Interviewer: How does a small helical binder grip a site that mixes aromatic and aliphatic side chains with charges and exposed loop backbone? That is the problem posed by this target, a predicted phosphoesterase or phosphohydrolase from Bacillota.

Target: MNYYISDLHLFHENSIKFDERPFDSLDEMHETIKKRWNSKITNGDRVFILGDISYRGKNEDLIAYISTLKGQKILVKGNHDDVSDYRYHQLFAEICDYKEIHDSANGKSYNLVLSHYPIFSWKRMGKGFFLLYGHTHDSNEDAYYQSCLMKMVESDCQHVYKTEVRAINVGCMKPWMNYEPRTLTELLSYSQ

Starting minibinder: MLSEELLEINLRHVRRQLRQLAKEAESKGEDDEDYQFRKRRLKAFERFFQEELKAIRREKAAQ

Predicted complex (target, then binder):
């Protein structure tokens, strides 16, 4: 199974306040995320982390924590991800800036573009490719991005878009994420 | 309103897509209808992000 999540901001206490995360401490947040992650995910699963896994790069505690999370982890880099430490290559099966993958949900095939950043144009947009992204958390900028994207789609729909255009924020703090990795089936079910 | 950071990221992304599209056209020709439509759309995005960046930078310079 493929799972998606972003913007964990591990070891970043200020993110609890900024996102109004429902935790009293980093320890509570880390334990809750680990419990939810490992209750769903086995080592045969893949987890795509769409950036900002940590705020200040790497340390021994971060590396030890990530090592306790099950599954093959793929990192799609964000602006705060410092991957210069060789130990990161041992944690992640792949590290990239952008990725295109195949997935399925509810008996249908999908192609996904994975980016840390919300973008306004991606491969085969409106022709069966959905965007999964992070970066903007649960902010007014995220709401504005979605509004602008939909206005653009409405102005062009008869000429460009043969299928639904979807861009889904997979930031762990979004209501549909609930601080756990989600499958495409879950993402499509909650964002309807 | 989009941030300056997100506008800059998207401007770079659109320019990359324009370069990739031009490379595809070298083998398939520029008179392909799909190519012309994709190019027109990407150029419209490029103009939009450029104008938004100019506006933000003008406003900052006036402060």
């Amino acid at each position: 199974m493929n799972y998606y999540i972003s913007d964990l901001h591990l070891f970043h206490e200020n993110s609890i306040k900024f996102d109004e995360r429902p935790f009293d401490s980093l320890d509570e947040m880390h334990e809750t995320i680990k419990k939810r992650w490992n209750s769903k995910i086995t080592n045969g699963d893949r987890v795509f982390i769409l950036g900002d896994i940590s705020y200040r790069g790497k340390n021994e505690d971060l590396i030890a924590y990530i090592s306790t999370l099950k599954g093959q982890k793929i990192l799609v880099k964000g602006n705060h991800d410092d991957v210069s430490d060789y130990r990161y290559h041992q944690l992640f099966a792949e590290i990239c800036d952008y990725k295109e993958i195949h997935d399925s949900a509810n008996g249908k095939s999908y192609n996904l573009v994975l980016s840390h950043y919300p973008i306004f144009s991606w491969k085969r947009m409106g022709k069966g490719f959905f965007l999964l992204y992070g970066h903007t958390h649960d902010s007014n900028e995220d709401a504005y991005y979605q509004s602008c994207l939909m206005k653009m789609v409405e102005s062009d729909c008869q000429h460009v878009y043969k299928t639904e255009v979807r861009a889904i924020n997979v930031g762990c703090m979004k209501p549909w994420m609930n601080y756990e990795p989600r499958t495409l089936t879950e993402l499509l079910s909650y964002s309807q | 309103m989009l941030s300056e950071e997100l506008l800059e990221i998207n401007l770079r992304h659109v320019r990359r897509q324009l370069r990739q599209l031009a490379k595809e056209a070298e083998s398939k020709g520029e008179d392909d209808e799909d190519y012309q439509f994709r190019k027109r759309r990407l150029k419209a995005f490029e103009r939009f992000f450029q104008e938004e960046l100019k506006a933000i930078r003008r406003e900052k310079a006036a402060q």

Designer: It has to cover greasy surfaces while supplying partners for the polar groups it buries. However plausible they sound, all the structures and binding effects here are computed, not measured.

Interviewer: The starting design is our reference until a round improves on it, and every change is to the binder. What about Q to D at position 17 and F to V at 37?

Designer: Q17, in helix 1, hydrogen-bonds to target S121, and F37, in helix 2, rests against target V160. Predicted binding is essentially unchanged, so the reference stays. D17 only grazes S121 and V37 loses contact, suggesting that neither original interaction is essential.

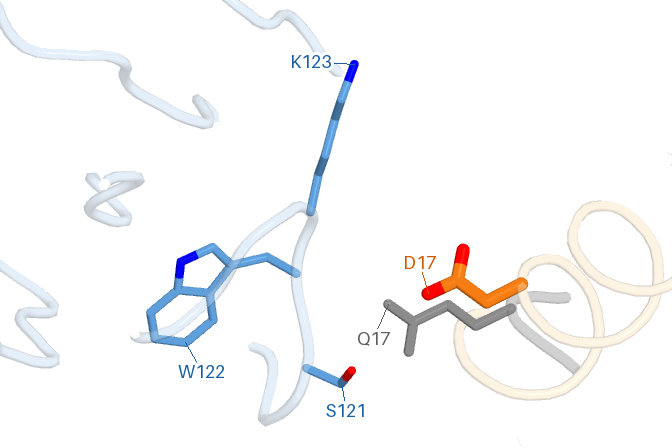
Q to D at 17 near target S121, W122 and K123, with the old side chain gray, the new one orange and target residues blue. Only one of the repeated predictions is pictured each time, with dashes for its possible hydrogen bonds; a bond that most other predictions lack is treated as absent in the text.

Interviewer: And D to L at 34 with F to L at 45?

Designer: D34 forms a salt bridge with target K127, while F45 lies against target F120, S121 and M152. The pair is expected to enhance affinity and becomes the reference. The bridge goes, L45 keeps F120 and M152, and binder R41 gains hydrogen bonds to F120 and S121. The smaller leucine may give R41 room.

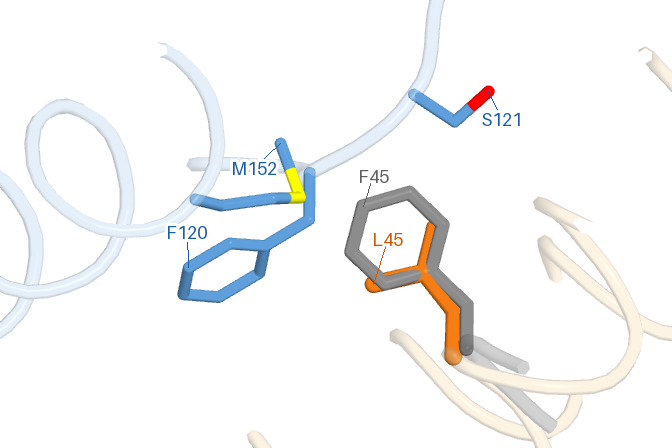
F to L at 45, with target F120, S121 and M152.

Interviewer: What about M to Q at 1 and I to K at 9?

Designer: M1 brushes target E141 and Y144, and I9 leans on target Y117. Predicted binding is far weaker, and we keep the reference. No reliable pose emerges, though a charge replacing a hydrophobic contact is a plausible cause.

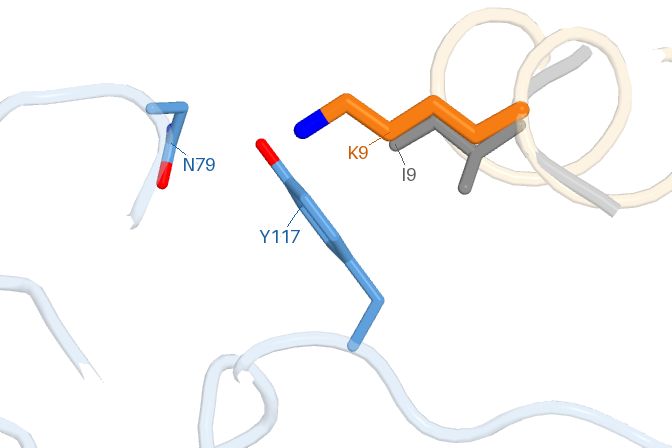
I to K at 9, laid onto the earlier pose, near target N79 and Y117.

Interviewer: How about E to Y at 5 and F to W at 49?

Designer: E5 skims target N79, Y117 and H135, while F49 contacts target F120. This is computed to be unfavorable and is dropped. Y5 engages all three neighbors and W49 retains F120, but binder L2, N10 and R41 each lose an interaction. The larger rings may unsettle the fit.

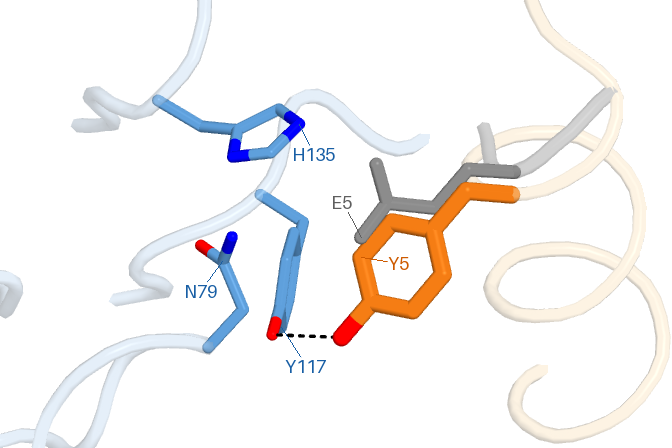
E to Y at 5, with target N79, Y117 and H135.

Interviewer: Take N to D at 10 with L back to F at 45.

Designer: N10 hydrogen-bonds to the backbone of target P118 and F120, and L45 touches target F120 and M152. The pair is expected to reduce affinity sharply and is discarded. The pose becomes uncertain. Since the starting design accommodates F45, I suspect D10, which lacks asparagine's hydrogen-bond donor and adds a charge.

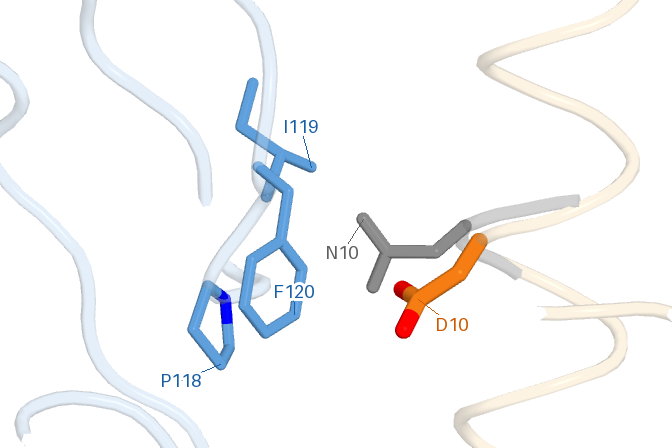
N to D at 10, laid onto the earlier pose, beside target P118, I119 and F120.

Interviewer: And N to T at 10 with Q to Y at 17?

Designer: N10 holds that target backbone, and Q17 bonds to target S121. Predicted binding is much weaker, so the reference stands. There is no dependable pose. Threonine may be too short to reach, or tyrosine too bulky.

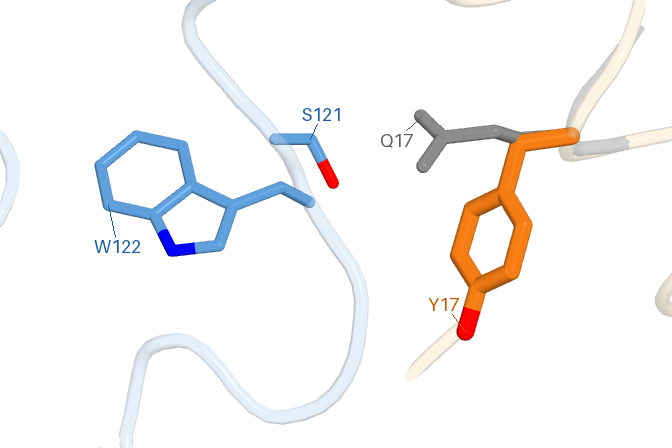
Q to Y at 17, laid onto the earlier pose, near target S121 and W122.

Interviewer: What happens with L to F at 2 and I to L at 9?

Designer: L2, in the N-terminal loop, nestles against target F120, Y144 and Y145, and I9 meets target Y117. Predicted binding is weaker, and neither change stays. Both contacts persist and F2 adds target C148, but binder N10 loses its packing against F120, and binder R41 its salt bridge to target D156. The new shapes may displace their neighbors.

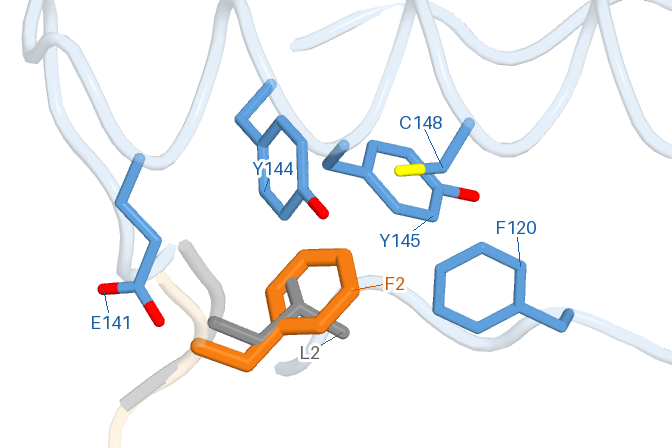
L to F at 2, among target F120, E141, Y144, Y145 and C148.

Interviewer: How do H to I at 13 and Q to W at 17 fare?

Designer: H13 lies against target I119, and both residues hydrogen-bond to the backbone of target S121. The pair is computed to be strongly unfavorable and is set aside. I13 hardly reaches I119 and W17 finds no lasting contact. Losing both links to S121 together may be the cost.

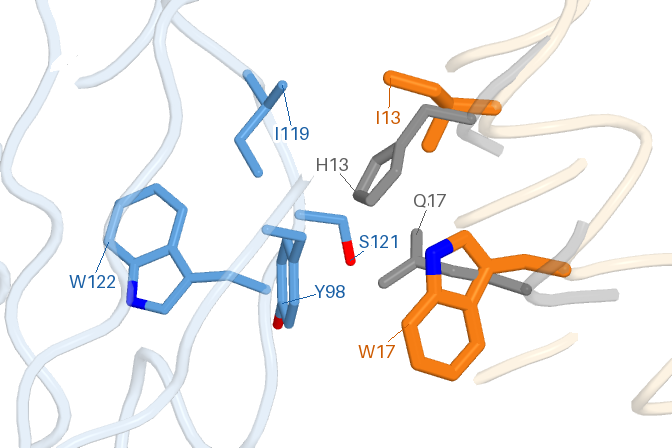
Q to W at 17 and H to I at 13, near target Y98, I119, S121 and W122.

Interviewer: What about E to P at 33 and L back to D at 34?

Designer: Neither helix 2 residue has a steady target contact. Predicted binding is stronger, making this the reference. D34 regains target K127, although binder R41 loses several interactions. The charge pairing may help, as may proline, which can suit a helix's start. It also hints that L45 drove the earlier gain.

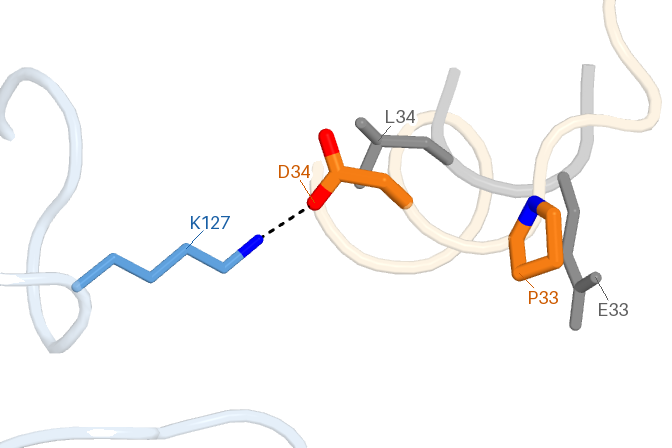
L to D at 34 and E to P at 33, with target K127.

Interviewer: And H to R at 13 with F to V at 37?

Designer: H13 contacts target I119 and S121, and F37 contacts target V160. Expected affinity hardly moves, and neither does the reference. R13 preserves the packing and backbone hydrogen bond, apparently doing histidine's job, while V37 just grazes V160.

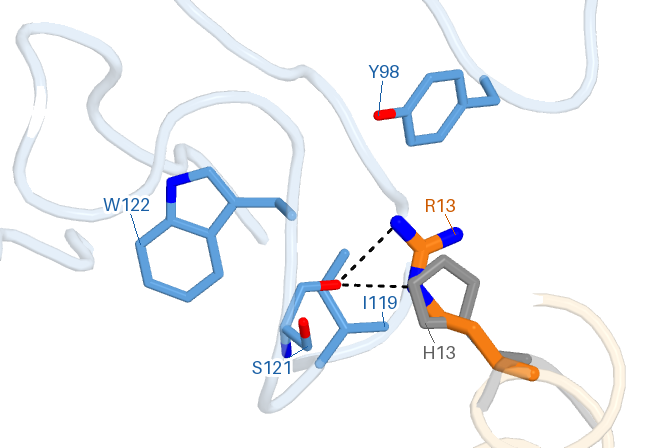
H to R at 13, with target Y98, I119, S121 and W122.

Interviewer: Consider H to I at 13 with A to M at 44.

Designer: H13 has those same partners, and A44 has none. The pair is computed to be about neutral and is not adopted. I13 loses the hydrogen bond, while M44 reaches target M152. Either that compensates, or the bond is dispensable while Q17 remains.

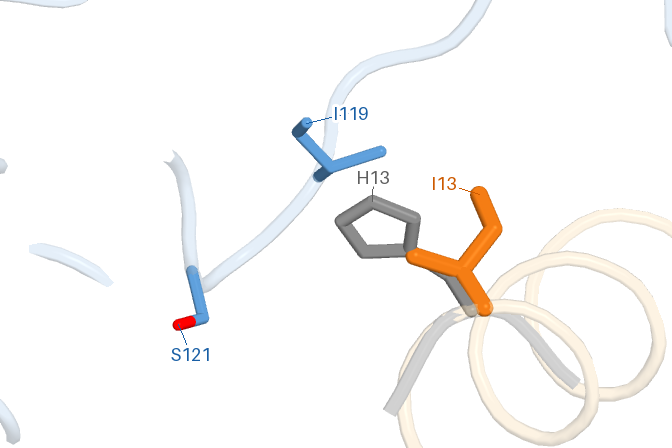
H to I at 13, beside target I119 and S121.

Interviewer: What of L to N at 6 and F to L at 37?

Designer: L6 sits against target P118 and E141, and F37 against target V160. We expect greatly reduced affinity and retain the reference. N6 hydrogen-bonds to target H135 and E141, while L37 touches target Q158 and V160. Since 37 tolerates valine, the likelier problem is at 6, where new hydrogen bonds may not repay lost hydrophobic packing.

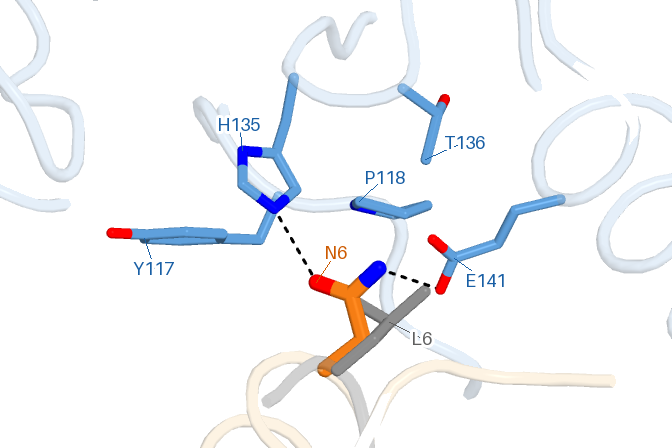
L to N at 6, among target Y117, P118, H135, T136 and E141.

Interviewer: And E to D at 5 with N to K at 10?

Designer: E5 now hydrogen-bonds to target N79, and N10 to the backbone of target P118 and F120. This is computed to be highly unfavorable and goes no further. No convincing pose appears. Lysine probably cannot reproduce the compact amide's bonding, though the shorter D5 may contribute.

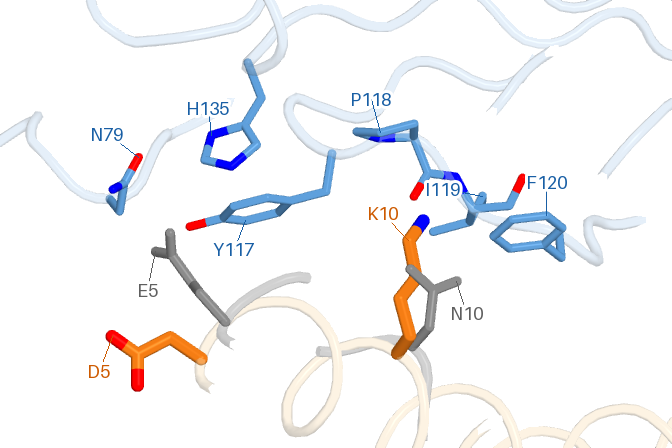
N to K at 10 and E to D at 5, laid onto the earlier pose, near target N79, Y117, P118, F120 and H135.

Interviewer: How about N to F at 10 and Q to I at 17?

Designer: Both amides bond to the target loop spanning P118 to S121. Predicted binding is far weaker, so both stay as they were. The placement is unreliable, plausibly because neither new side chain can hydrogen-bond.

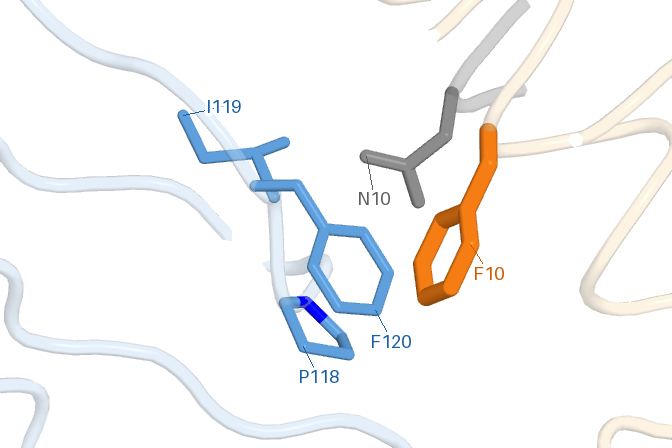
N to F at 10, laid onto the earlier pose, beside target P118, I119 and F120.

Interviewer: What about L to A at 7 and F to L at 49?

Designer: L7 has no steady target contact, and F49 leans on target F120. The pair is computed to be favorable and becomes the reference. L49 scarcely touches F120, but binder F48 now meets target C148 and M152, and binder E52 hydrogen-bonds to target Y144. Trimming bulk may let helix 2 settle differently, though neither change can be credited alone.

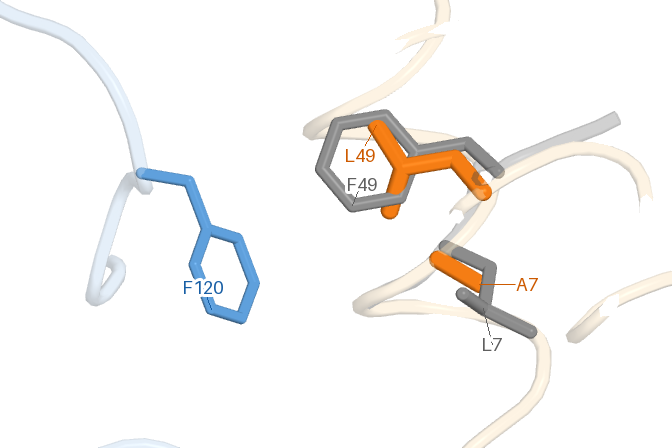
F to L at 49 and L to A at 7, with target F120.

Interviewer: And Q to M at 17 with R to M at 41?

Designer: Q17 hydrogen-bonds to target S121, and R41 to target Y161. These changes are expected to reduce affinity and are not kept. M17 touches target S121 and W122, and M41 target V160 and Y161, but the hydrogen bonds vanish and binder F37 and F48 each lose a contact. Grease seems a poor substitute here.

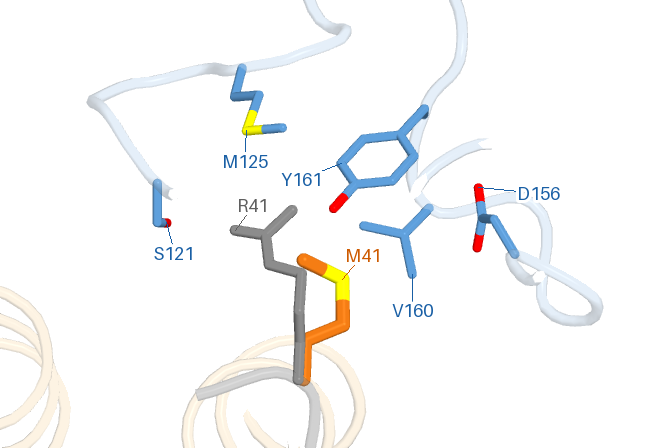
R to M at 41, near target S121, M125, D156, V160 and Y161.

Interviewer: What about L to Y at 2 and S to K at 3?

Designer: L2 contacts target F120 and Y144, while S3 hydrogen-bonds to target E141 through backbone and side chain. Predicted binding is much weaker, leaving the reference in place. No trustworthy pose results. Tyrosine may crowd the site, and lysine, despite its complementary charge, may miss serine's close geometry.

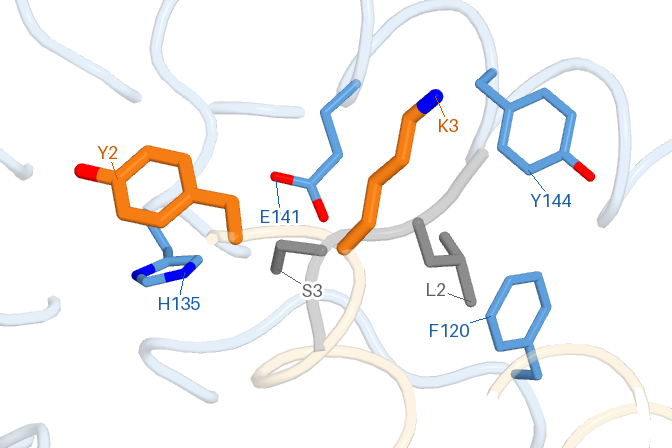
L to Y at 2 and S to K at 3, laid onto the earlier pose, near target F120, H135, E141 and Y144.

Interviewer: Which design is best overall?

Designer: The current reference, with A7, P33, L45 and L49. Its modelled interface is confident, and its predicted binding is far stronger than the starting design's.

Final design: MLSEELAEINLRHVRRQLRQLAKEAESKGEDDPDYQFRKRRLKALERFLQEELKAIRREKAAQ

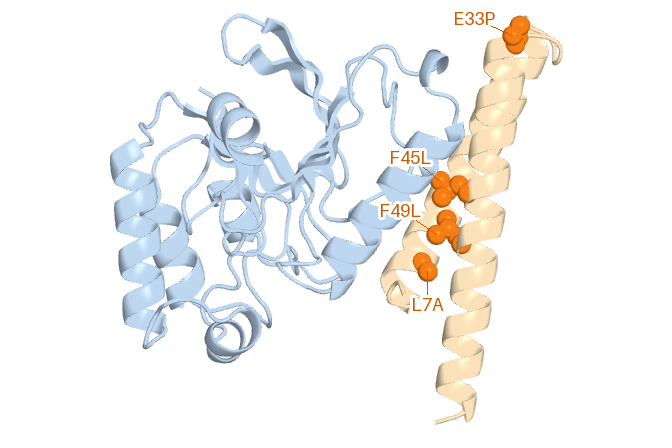
The final complex, with the target pale blue, the binder pale orange and side chains differing from the start as orange spheres.

Interviewer: So what does this target want from a binder?

Designer: The predictions favor asparagine at 10, bonding to the backbone of target P118 and F120. Every round replacing it loses the pose, though always alongside another change. Around it they favor aliphatic L2, L6 and I9 against target Y117, P118, F120 and Y144, with small, polar S3 at target E141. Positions 13 and 17 are more forgiving, provided one still hydrogen-bonds to target S121.

On helix 2, they favor leucine at 45 and 49, F48 against target C148 and M152, and polar pairings of binder D34, R41 and E52 with target K127, Y161 and Y144, respectively. Position 37 can be smaller. Avoid polar or charged replacements at 6 and 9, and larger rings at 2, 17 and 49, remembering that these warnings come from paired changes. Extra contacts at one position need not improve the predicted fit of the whole.